# Design review: a nanobody against a Streptomyces OsmC family protein

The starting design is a nanobody (VHH) that sits on a helical surface of an OsmC family protein from Streptomyces, touching it with all three CDR loops. Every structure and binding effect described here is a computed estimate, plausible but unmeasured.

Target sequence: MELFIASVASCTAHYAGRYLDRHGLSRDGLTVRADFRMADDRPARVASLSMTVHAPSLPAERLTALRAVVSHCTVSNTLADAPDMRVHVRREPDSAETPQAVEHGRVDAG

Starting design: QVQLVESGGGLVQVGGSLRLSCVVSGSVSIMLEMGWYRQAPGKRREMVADIVINGHAFYAGSVKGRFTISRDNAKKTSYLQMNNVKPEDTGVYYCRLDDEGDYWGQGTQVTVSS

Folding the sequences together gives this model.
């Protein structure tokens, strides 16, 4: 759970920072806070997630623009249109050669 | 690779109108922000207008009420409608794109004649 929430907050912060940089604004005081609530029913899942961005350098006229930019971060887009998820469980290792595709990510957990 | 190509520049008389276009080619994600900047000889490049993915537009004070930025996401294009142009609008106009990176076009010349 904490890793999931942290990934959304980190993505939000990354996009907020890039927006500030692009417009020549300081990142000083930029913070992101995540608040969440679990669903009351089954299955167990996050029911709500609220991201609060504090950007002291942002002019008031750009508030709506920053909100739009951070709402379209990669993690937020992924949550809005869930990926096709598959799990493969094997008892035997793969063959001797394991190819890696440039456009496809692979993360081995050890 | 992402490329931006500006077009529509040229000579225009004071008080006239001109429409600039910026076509984005290559593999883009969502084009978070598109903008127009300009640079007059001997001056720094300045923001003219920008528009974010949700359609909110922002303008430099010197062009507010005269210029309109818009975007057509299906055509991967932004437009700058320049109305009631003034001599101080003369310069090279550059398109800018934020799409998982910061990209600039090569510029198109606008010259306002009296």
């Amino acid at each position: 759970m904490e890793l999931f929430i942290a990934s959304v907050a980190s993505c939000t912060a990354h996009y907020a920072g890039r927006y500030l940089d692009r417009h020549g604004l300081s990142r000083d005081g930029l913070t992101v806070r995540a608040d969440f609530r679990m669903a009351d029913d089954r299955p167990a899942r996050v029911a709500s997630l609220s991201m609060t961005v504090h950007a002291p350098s942002l002019p008031a006229e750009r508030l709506t623009a920053l909100r739009a930019v951070v709402s379209h971060c990669t993690v937020s887009n992924t949550l809005a249109d869930a990926p096709d998820m598959r799990v493969h469980v094997r008892r035997e290792p793969d063959s001797a050669e394991t190819p890696q595709a440039v456009e496809h990510g692979r993360v081995d957990a050890g | 690779q992402v490329q931006l190509v500006e077009s529509g520049g040229g000579l225009v008389q004071v008080g006239g109108s001109l429409r600039l276009s910026c076509v984005v080619s290559g593999s883009v994600s969502i084009m978070l922000e598109m903008g127009w900047y300009r640079q007059a000889p001997g001056k720094r490049r300045e923001m003219v207008a920008d528009i974010v993915i949700n359609g909110h537009a922002f303008y430099a004070g010197s062009v507010k009420g005269r210029f309109t930025i818009s975007r057509d996401n299906a055509k991967k294009t932004s437009y700058l409608q320049m109305n009631n142009v003034k001599p101080e609008d003369t310069g090279v106009y550059y398109c800018r794109l934020d799409d998982e990176g910061d990209y600039w076009g090569q510029g198109t010349q606008v010259t306002v004649s009296s």

Residues are numbered sequentially along each chain, not by an antibody scheme. In CDR1, I30 and L32 rest against target H72, and L32 also meets target Y15. Binder E33 forms a salt bridge with target R22 and a hydrogen bond with target H23.

In CDR2, D50 lies against target H23 and pairs with target R62. Binder V52, I53, N54 and H56 touch the target's A65, H72, A68 and T64 respectively, while F58 covers its E61, R62 and A65. In CDR3, R96 hydrogen-bonds to the backbone of target R22, D98 forms salt bridges with target R18 and R22, and E100 hydrogen-bonds to target Y15.

Each candidate is built on and compared with the reference, the best design so far.

## 1. I30N/D98Y/D102L

Under I30N/D98Y/D102L, the interface is predicted to become stronger. Y98 replaces the aspartate's salt bridges with a hydrogen bond to target R18 and stays against target R22. L102 settles onto R22, which D102 only grazed. N30 keeps little of the contact with target H72, E100 loses its bond to target Y15, and R96 comes close to the like charge of R22.

Covering the arginine's aliphatic stem may outweigh these costs, though no single edit can be credited. This candidate becomes the reference.

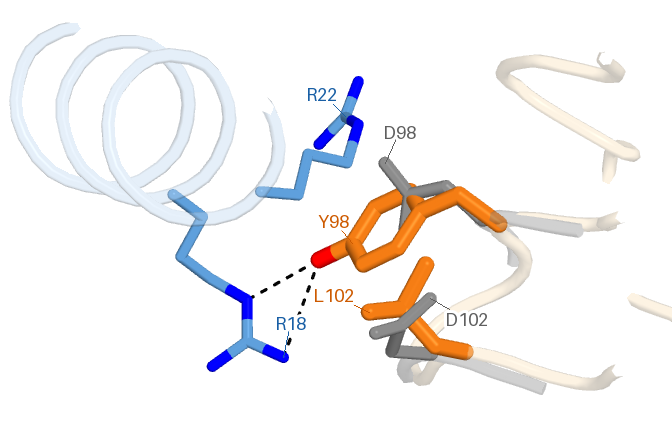
D98Y and D102L beside target R18 and R22, with old side chains in gray, new ones in orange and target residues in blue. Only one of the repeated predictions is pictured each time, with dashes for its possible hydrogen bonds; only those that persist from model to model count as bonds in the text.

## 2. L32I/D50N/L102I

For L32I/D50N/L102I, the computed call is much weaker binding, with no reliable placement on the target. In the reference, L32 touches target Y15, V69 and H72, D50 pairs with target R62, and L102 leans on target R22. Asparagine removes the charge from that pair, and both isoleucines branch closer to the backbone than leucine. Either kind of change could be responsible. The reference stays.

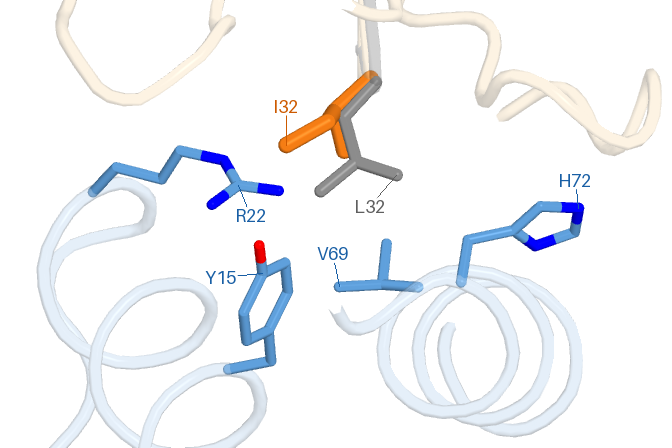
L32I laid onto the reference pose, with target Y15, R22, V69 and H72.

## 3. N54A

Modeling suggests that with N54A the binder loses affinity. N54 rests against target A68, which the shorter alanine scarcely reaches. The loss of that small packing surface is the likely cost, and the edit is not adopted here.

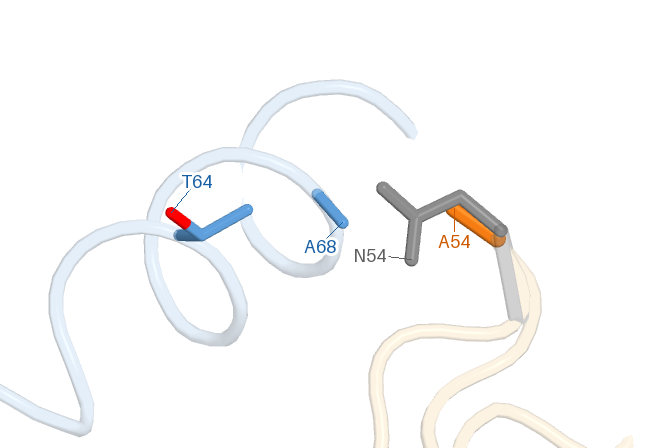
N54A beside target T64 and A68.

## 4. L32F/V52I/H56Q

Under L32F/V52I/H56Q, the interface is expected to become far weaker, and no trustworthy pose emerges. In the reference, L32 and V52 both meet target V69, while H56 lies over target T64 and A65. Enlarging two hydrophobic residues around the same valine may crowd it, although the glutamine could also contribute. None of the edits is kept.

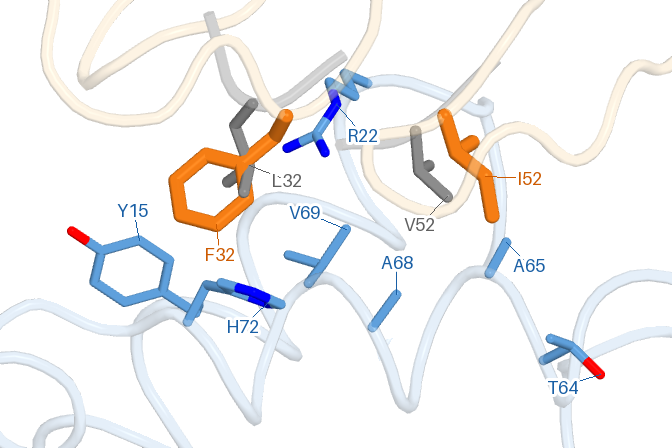
L32F and V52I with target Y15, R22, T64, A65, A68, V69 and H72.

## 5. E33Y/I53R/G101Y

The prediction for E33Y/I53R/G101Y is binding far below the reference, with the binder's position left uncertain. Tyrosine cannot reproduce the salt bridge from E33 to target R22. Arginine brings a long, charged chain to where I53 meets target H72, and Y101 adds bulk where glycine only brushes target R18. Any of these could disturb the fit, and the reference stands.

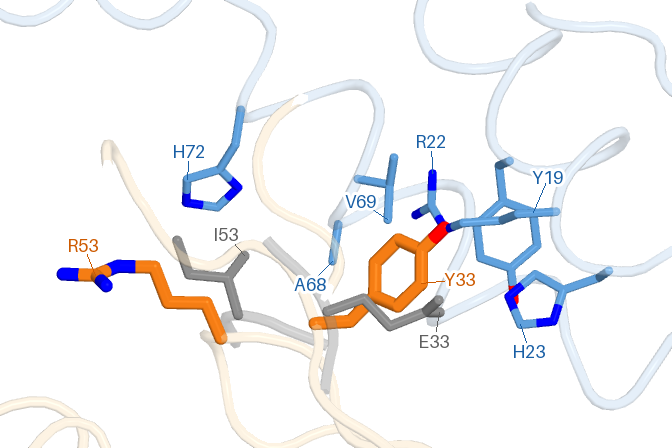
E33Y and I53R laid onto the reference pose, with target Y19, R22, H23, A68, V69 and H72.

## 6. E33A/L102F

Modeling suggests that E33A/L102F costs the binder much of its affinity, leaving no dependable complex. Alanine deletes the carboxylate that engages target R22 and H23, while phenylalanine puts a rigid ring where L102 touches R22. Both edits bear on the same target arginine, and their effects cannot be separated. Both are dropped.

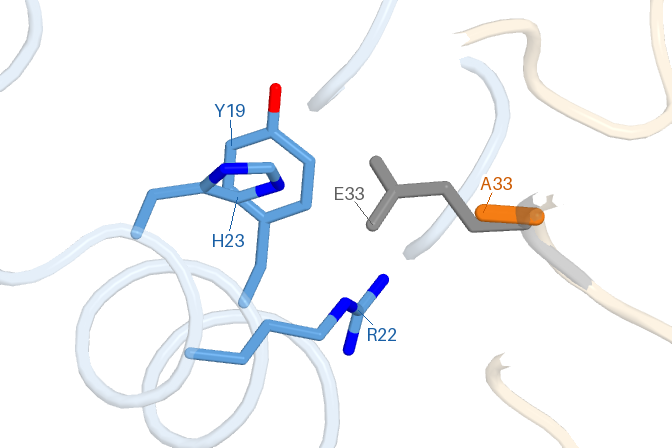
E33A laid onto the reference pose, with target Y19, R22 and H23.

## 7. Y98F

Under Y98F, the predicted interface becomes far weaker. Removing the hydroxyl eliminates the hydrogen bond to target R18, and the ring now lies among target R18, Y19, R22 and V69. Elsewhere, E33 gains a salt bridge with target R62, and I53 and F58 pick up target A68 and A65 respectively.

These added contacts do not compensate. Since the hydroxyl is the only chemical difference, its polar link to R18 appears more valuable than broader hydrophobic contact. The reference keeps Y98.

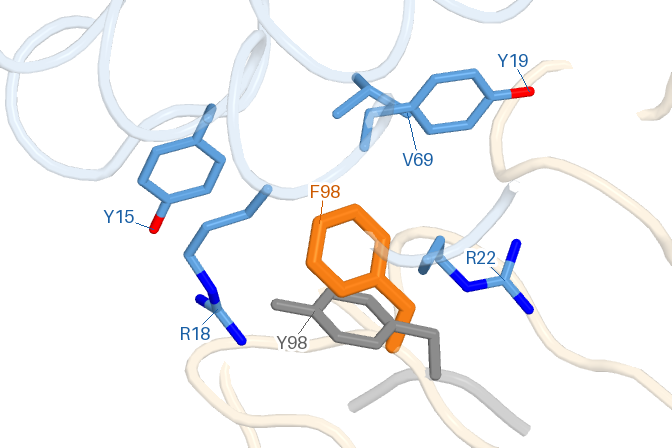
Y98F with target Y15, R18, Y19, R22 and V69.

## 8. R96F/E100S

For R96F/E100S, the computed call is weakened binding. Neither new residue holds a consistent contact with the target. F96 relieves the like-charge approach to target R22 but gives up the hydrogen bond to its backbone. L102 also leaves R22 and L32 leaves target V69, although N30 gains a bond to the backbone of target H72.

Because E100 only skims target R18 in the reference, losing R96 is the more plausible cause, though it is not isolated. The reference is unchanged.

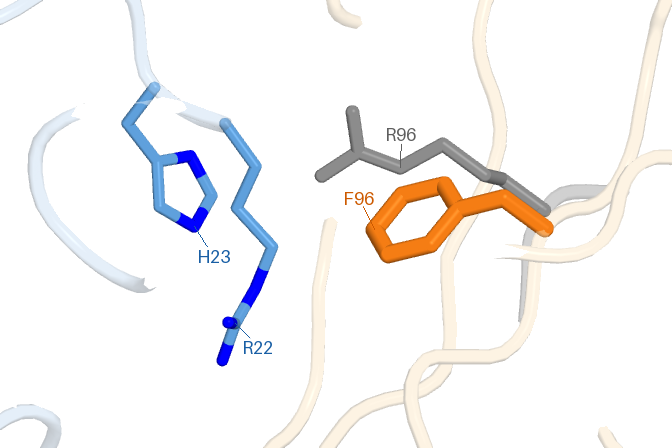
R96F beside target R22 and H23.

## 9. E33L

Modeling suggests that with E33L the binder suffers a large loss of affinity and no longer has a well-defined pose. Leucine is close to glutamate in size but can form neither the salt bridge with target R22 nor the hydrogen bond with target H23. This single edit points to a need for the carboxylate, consistent with the candidates carrying tyrosine or alanine here. E33 stays.

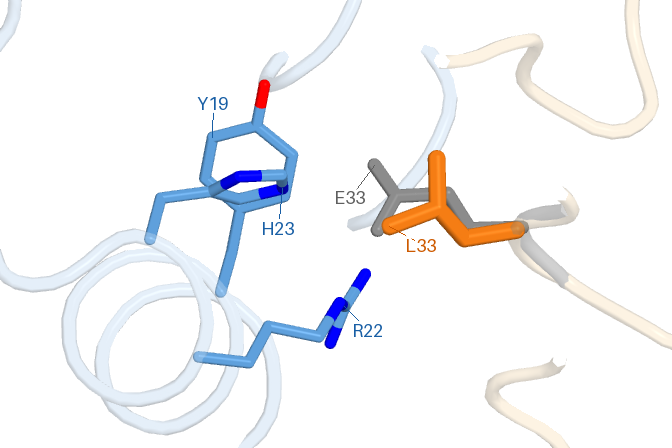
E33L laid onto the reference pose, with target Y19, R22 and H23.

## 10. N54Q/Y98R

Under N54Q/Y98R, the interface is expected to weaken sharply, and the binder cannot be placed with confidence. R98 introduces positive charge where tyrosine meets target R18 and R22, so repulsion is a reasonable explanation. Q54 also lengthens the side chain facing target A68, at an unknown cost. Neither edit carries forward.

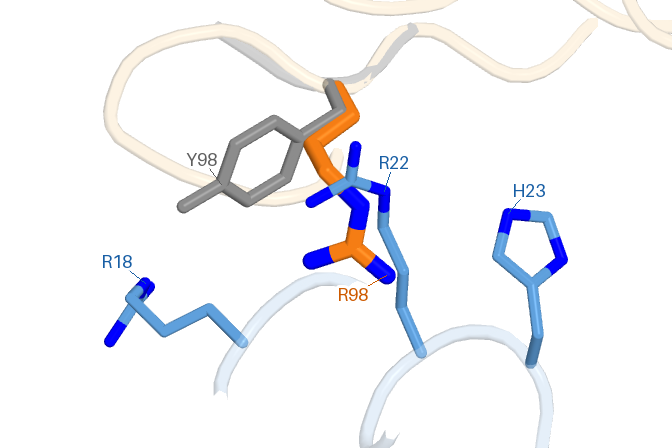
Y98R laid onto the reference pose, with target R18, R22 and H23.

## 11. N54F/F58R

The prediction for N54F/F58R is greatly weakened binding, without a credible bound arrangement. A phenyl ring may be too large for the spot where N54 meets target A68. Arginine replaces the ring lying on target E61 and R62, and could be repelled by R62 even with the glutamate nearby. The cause is unresolved, and the reference holds.

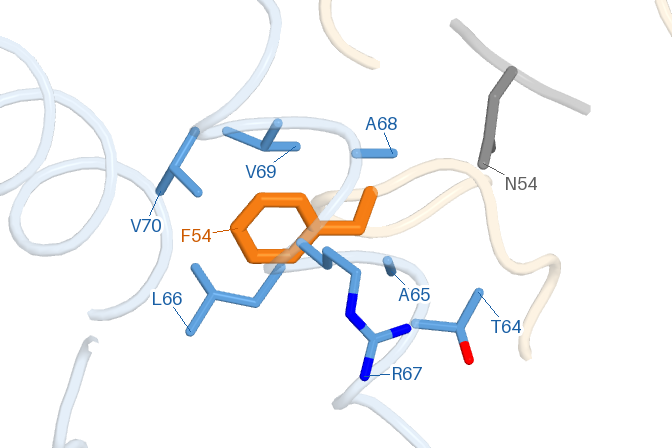
N54F laid onto the reference pose, with target residues T64 through V70.

## 12. D50E/Y98E/G101Q

Modeling suggests that D50E/Y98E/G101Q lowers affinity. E50 keeps the salt bridge with target R62 and adds a hydrogen bond to target H23. E98 pairs with target R18 while touching R22, and Q101 finds no lasting partner.

These contacts look suitable, and N30, I53 and F58 gain others. However, L32 loses target V69 and R96 loses its bond to the backbone of target R22. Those losses may matter, but the contacts do not clearly explain the result. The candidate is set aside.

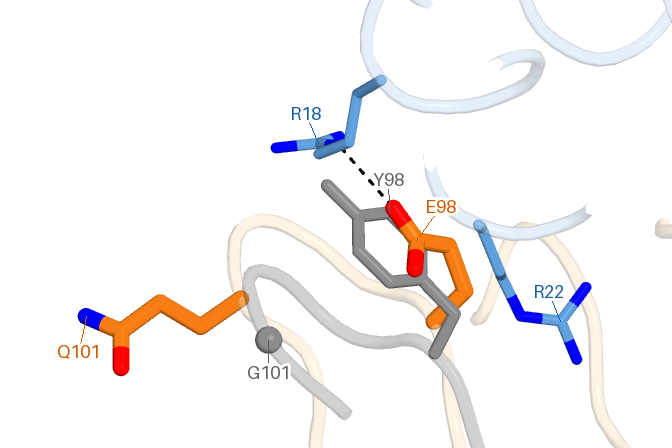
Y98E and G101Q beside target R18 and R22.

## 13. V52Y/I53N/L102Y

Under V52Y/I53N/L102Y, the modeled interface becomes much weaker and its geometry unreliable. The compact V52 fits against target A65 and V69, where tyrosine may lack room. N53 makes the residue facing target H72 polar, and Y102 enlarges the one on target R22. With all these aliphatic residues replaced together, none can be singled out. The reference remains.

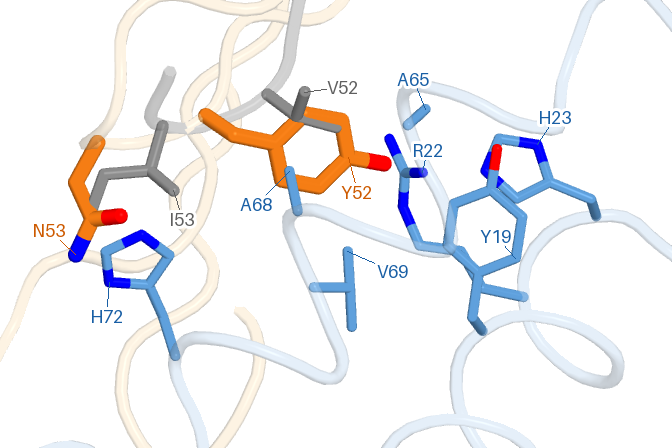
V52Y and I53N with target Y19, R22, H23, A65, A68, V69 and H72.

## 14. N54A/H56V

For N54A/H56V, the computed call is improved binding. A54 only grazes target A68 and H72, while V56 takes over the histidine's contacts with target T64 and A65. E33 now also rests against its salt-bridge partner, target R22.

N54A alone is unfavorable on this same reference, so the gain can be traced to H56V, at least when A54 is present. A compact, nonpolar valine may fit the small threonine and alanine better than an imidazole does. Both edits enter the new reference.

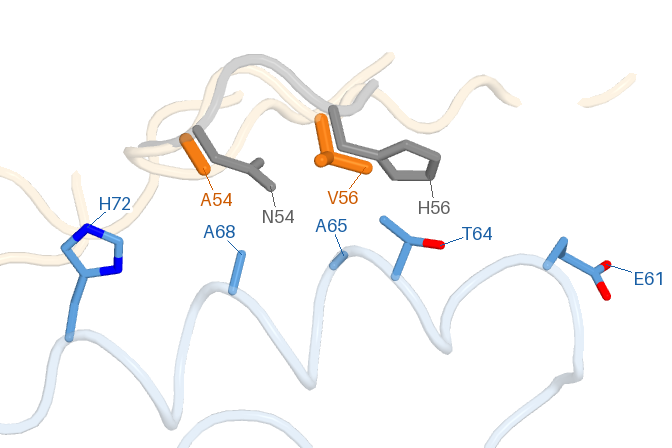
H56V and N54A with target E61, T64, A65, A68 and H72.

## 15. F58N

Modeling suggests that with F58N the binder gains affinity. The phenyl ring simply lies against target E61 and R62, whereas asparagine keeps the R62 contact and hydrogen-bonds to the backbone of E61. A small amide seems better suited to this charged patch, where it can satisfy a main-chain polar group. F58N joins the reference.

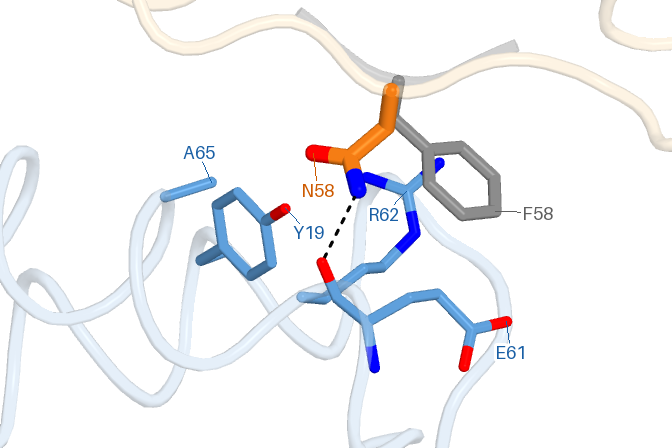
F58N with target Y19, E61, R62 and A65.

## 16. V56H/N58F/Y98D

Under V56H/N58F/Y98D, the interface is predicted to become far weaker. All three edits restore starting residues. H56 touches target T64 but not A65, and F58 trades the backbone bond to target E61 for packing. D98 forms a salt bridge with target R22 but has no bond to R18.

Meanwhile E33 loses its own salt bridge and packing with R22, and L32 loses target V69. The aspartate may compete with E33 for the arginine, although the other reversions probably contribute too. The reference is retained.

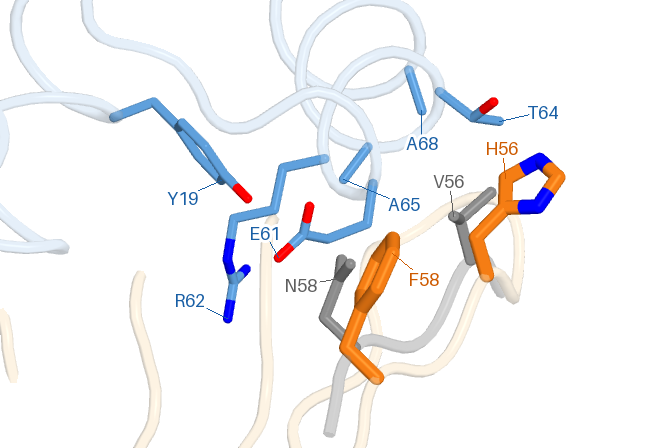
N58F and V56H with target Y19, E61, R62, T64, A65 and A68.

## 17. D50G/I53V/V56W

The prediction for D50G/I53V/V56W is a steep drop in binding, with no convincing pose. Glycine removes the side chain that touches target H23 and pairs with target R62. Valine shortens the residue facing target H72, and tryptophan may overfill the site at target T64 and A65. Their separate costs are unknown, and none is adopted.

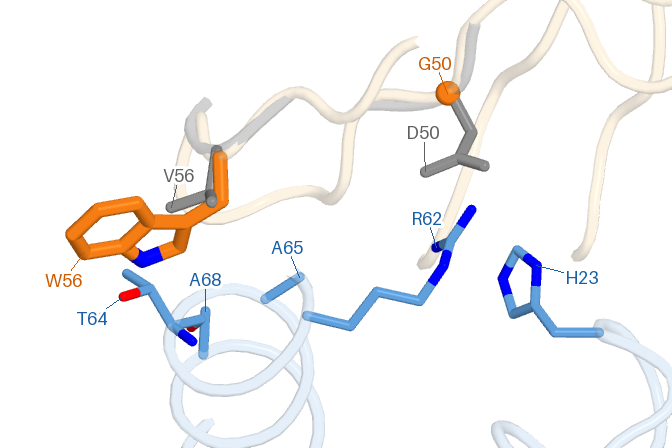
V56W and D50G laid onto the reference pose, with target H23, R62, T64, A65 and A68.

## The final design

The best design is candidate 15, which carries I30N/N54A/H56V/F58N/D98Y/D102L. It is predicted to bind far better than the starting design, and its interface is modeled with confidence.

Final sequence: QVQLVESGGGLVQVGGSLRLSCVVSGSVSNMLEMGWYRQAPGKRREMVADIVIAGVANYAGSVKGRFTISRDNAKKTSYLQMNNVKPEDTGVYYCRLYDEGLYWGQGTQVTVSS

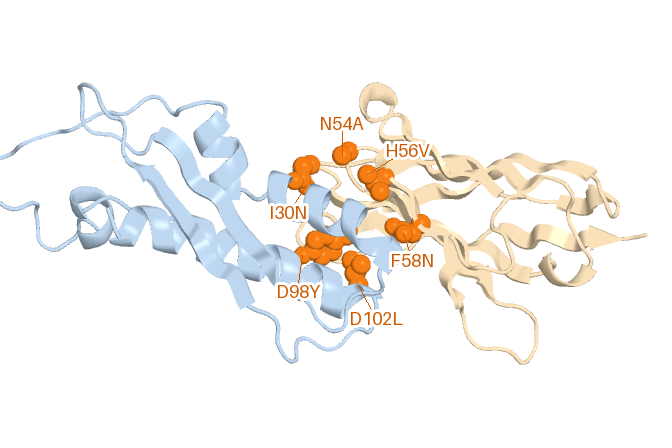
The whole final complex, with the target in pale blue, the binder in pale orange and side chains that differ from the start as orange spheres.

## What this target wants from a binder

The predictions favor a binder that surrounds target R22 with both polar and nonpolar groups. Binder E33 supplies the salt bridge and also bonds to target H23, while Y98 lies against R22 and bonds to target R18. Single edits support both choices. The backbone bond from R96 and the packing from L102 complete this cluster, and D50 offers an acid to target R62, though the evidence for these comes only from combined edits.

Along the target helix from T64 to H72, the predictions favor modestly sized aliphatic side chains: binder L32, V52, I53 and V56. Beside target E61 and R62, they prefer a hydrogen-bonding asparagine to phenylalanine at binder position 58.

The clearest changes to avoid are removing the carboxylate at binder position 33 or the hydroxyl at 98. Candidates with large rings at 32, 52, 54 or 56, no acid at 50, or a new arginine at 53, 58 or 98 are also predicted to bind much more weakly, always with other edits present. On this surface, the predictions reward well-placed polar groups and a compact fit more than additional contacts.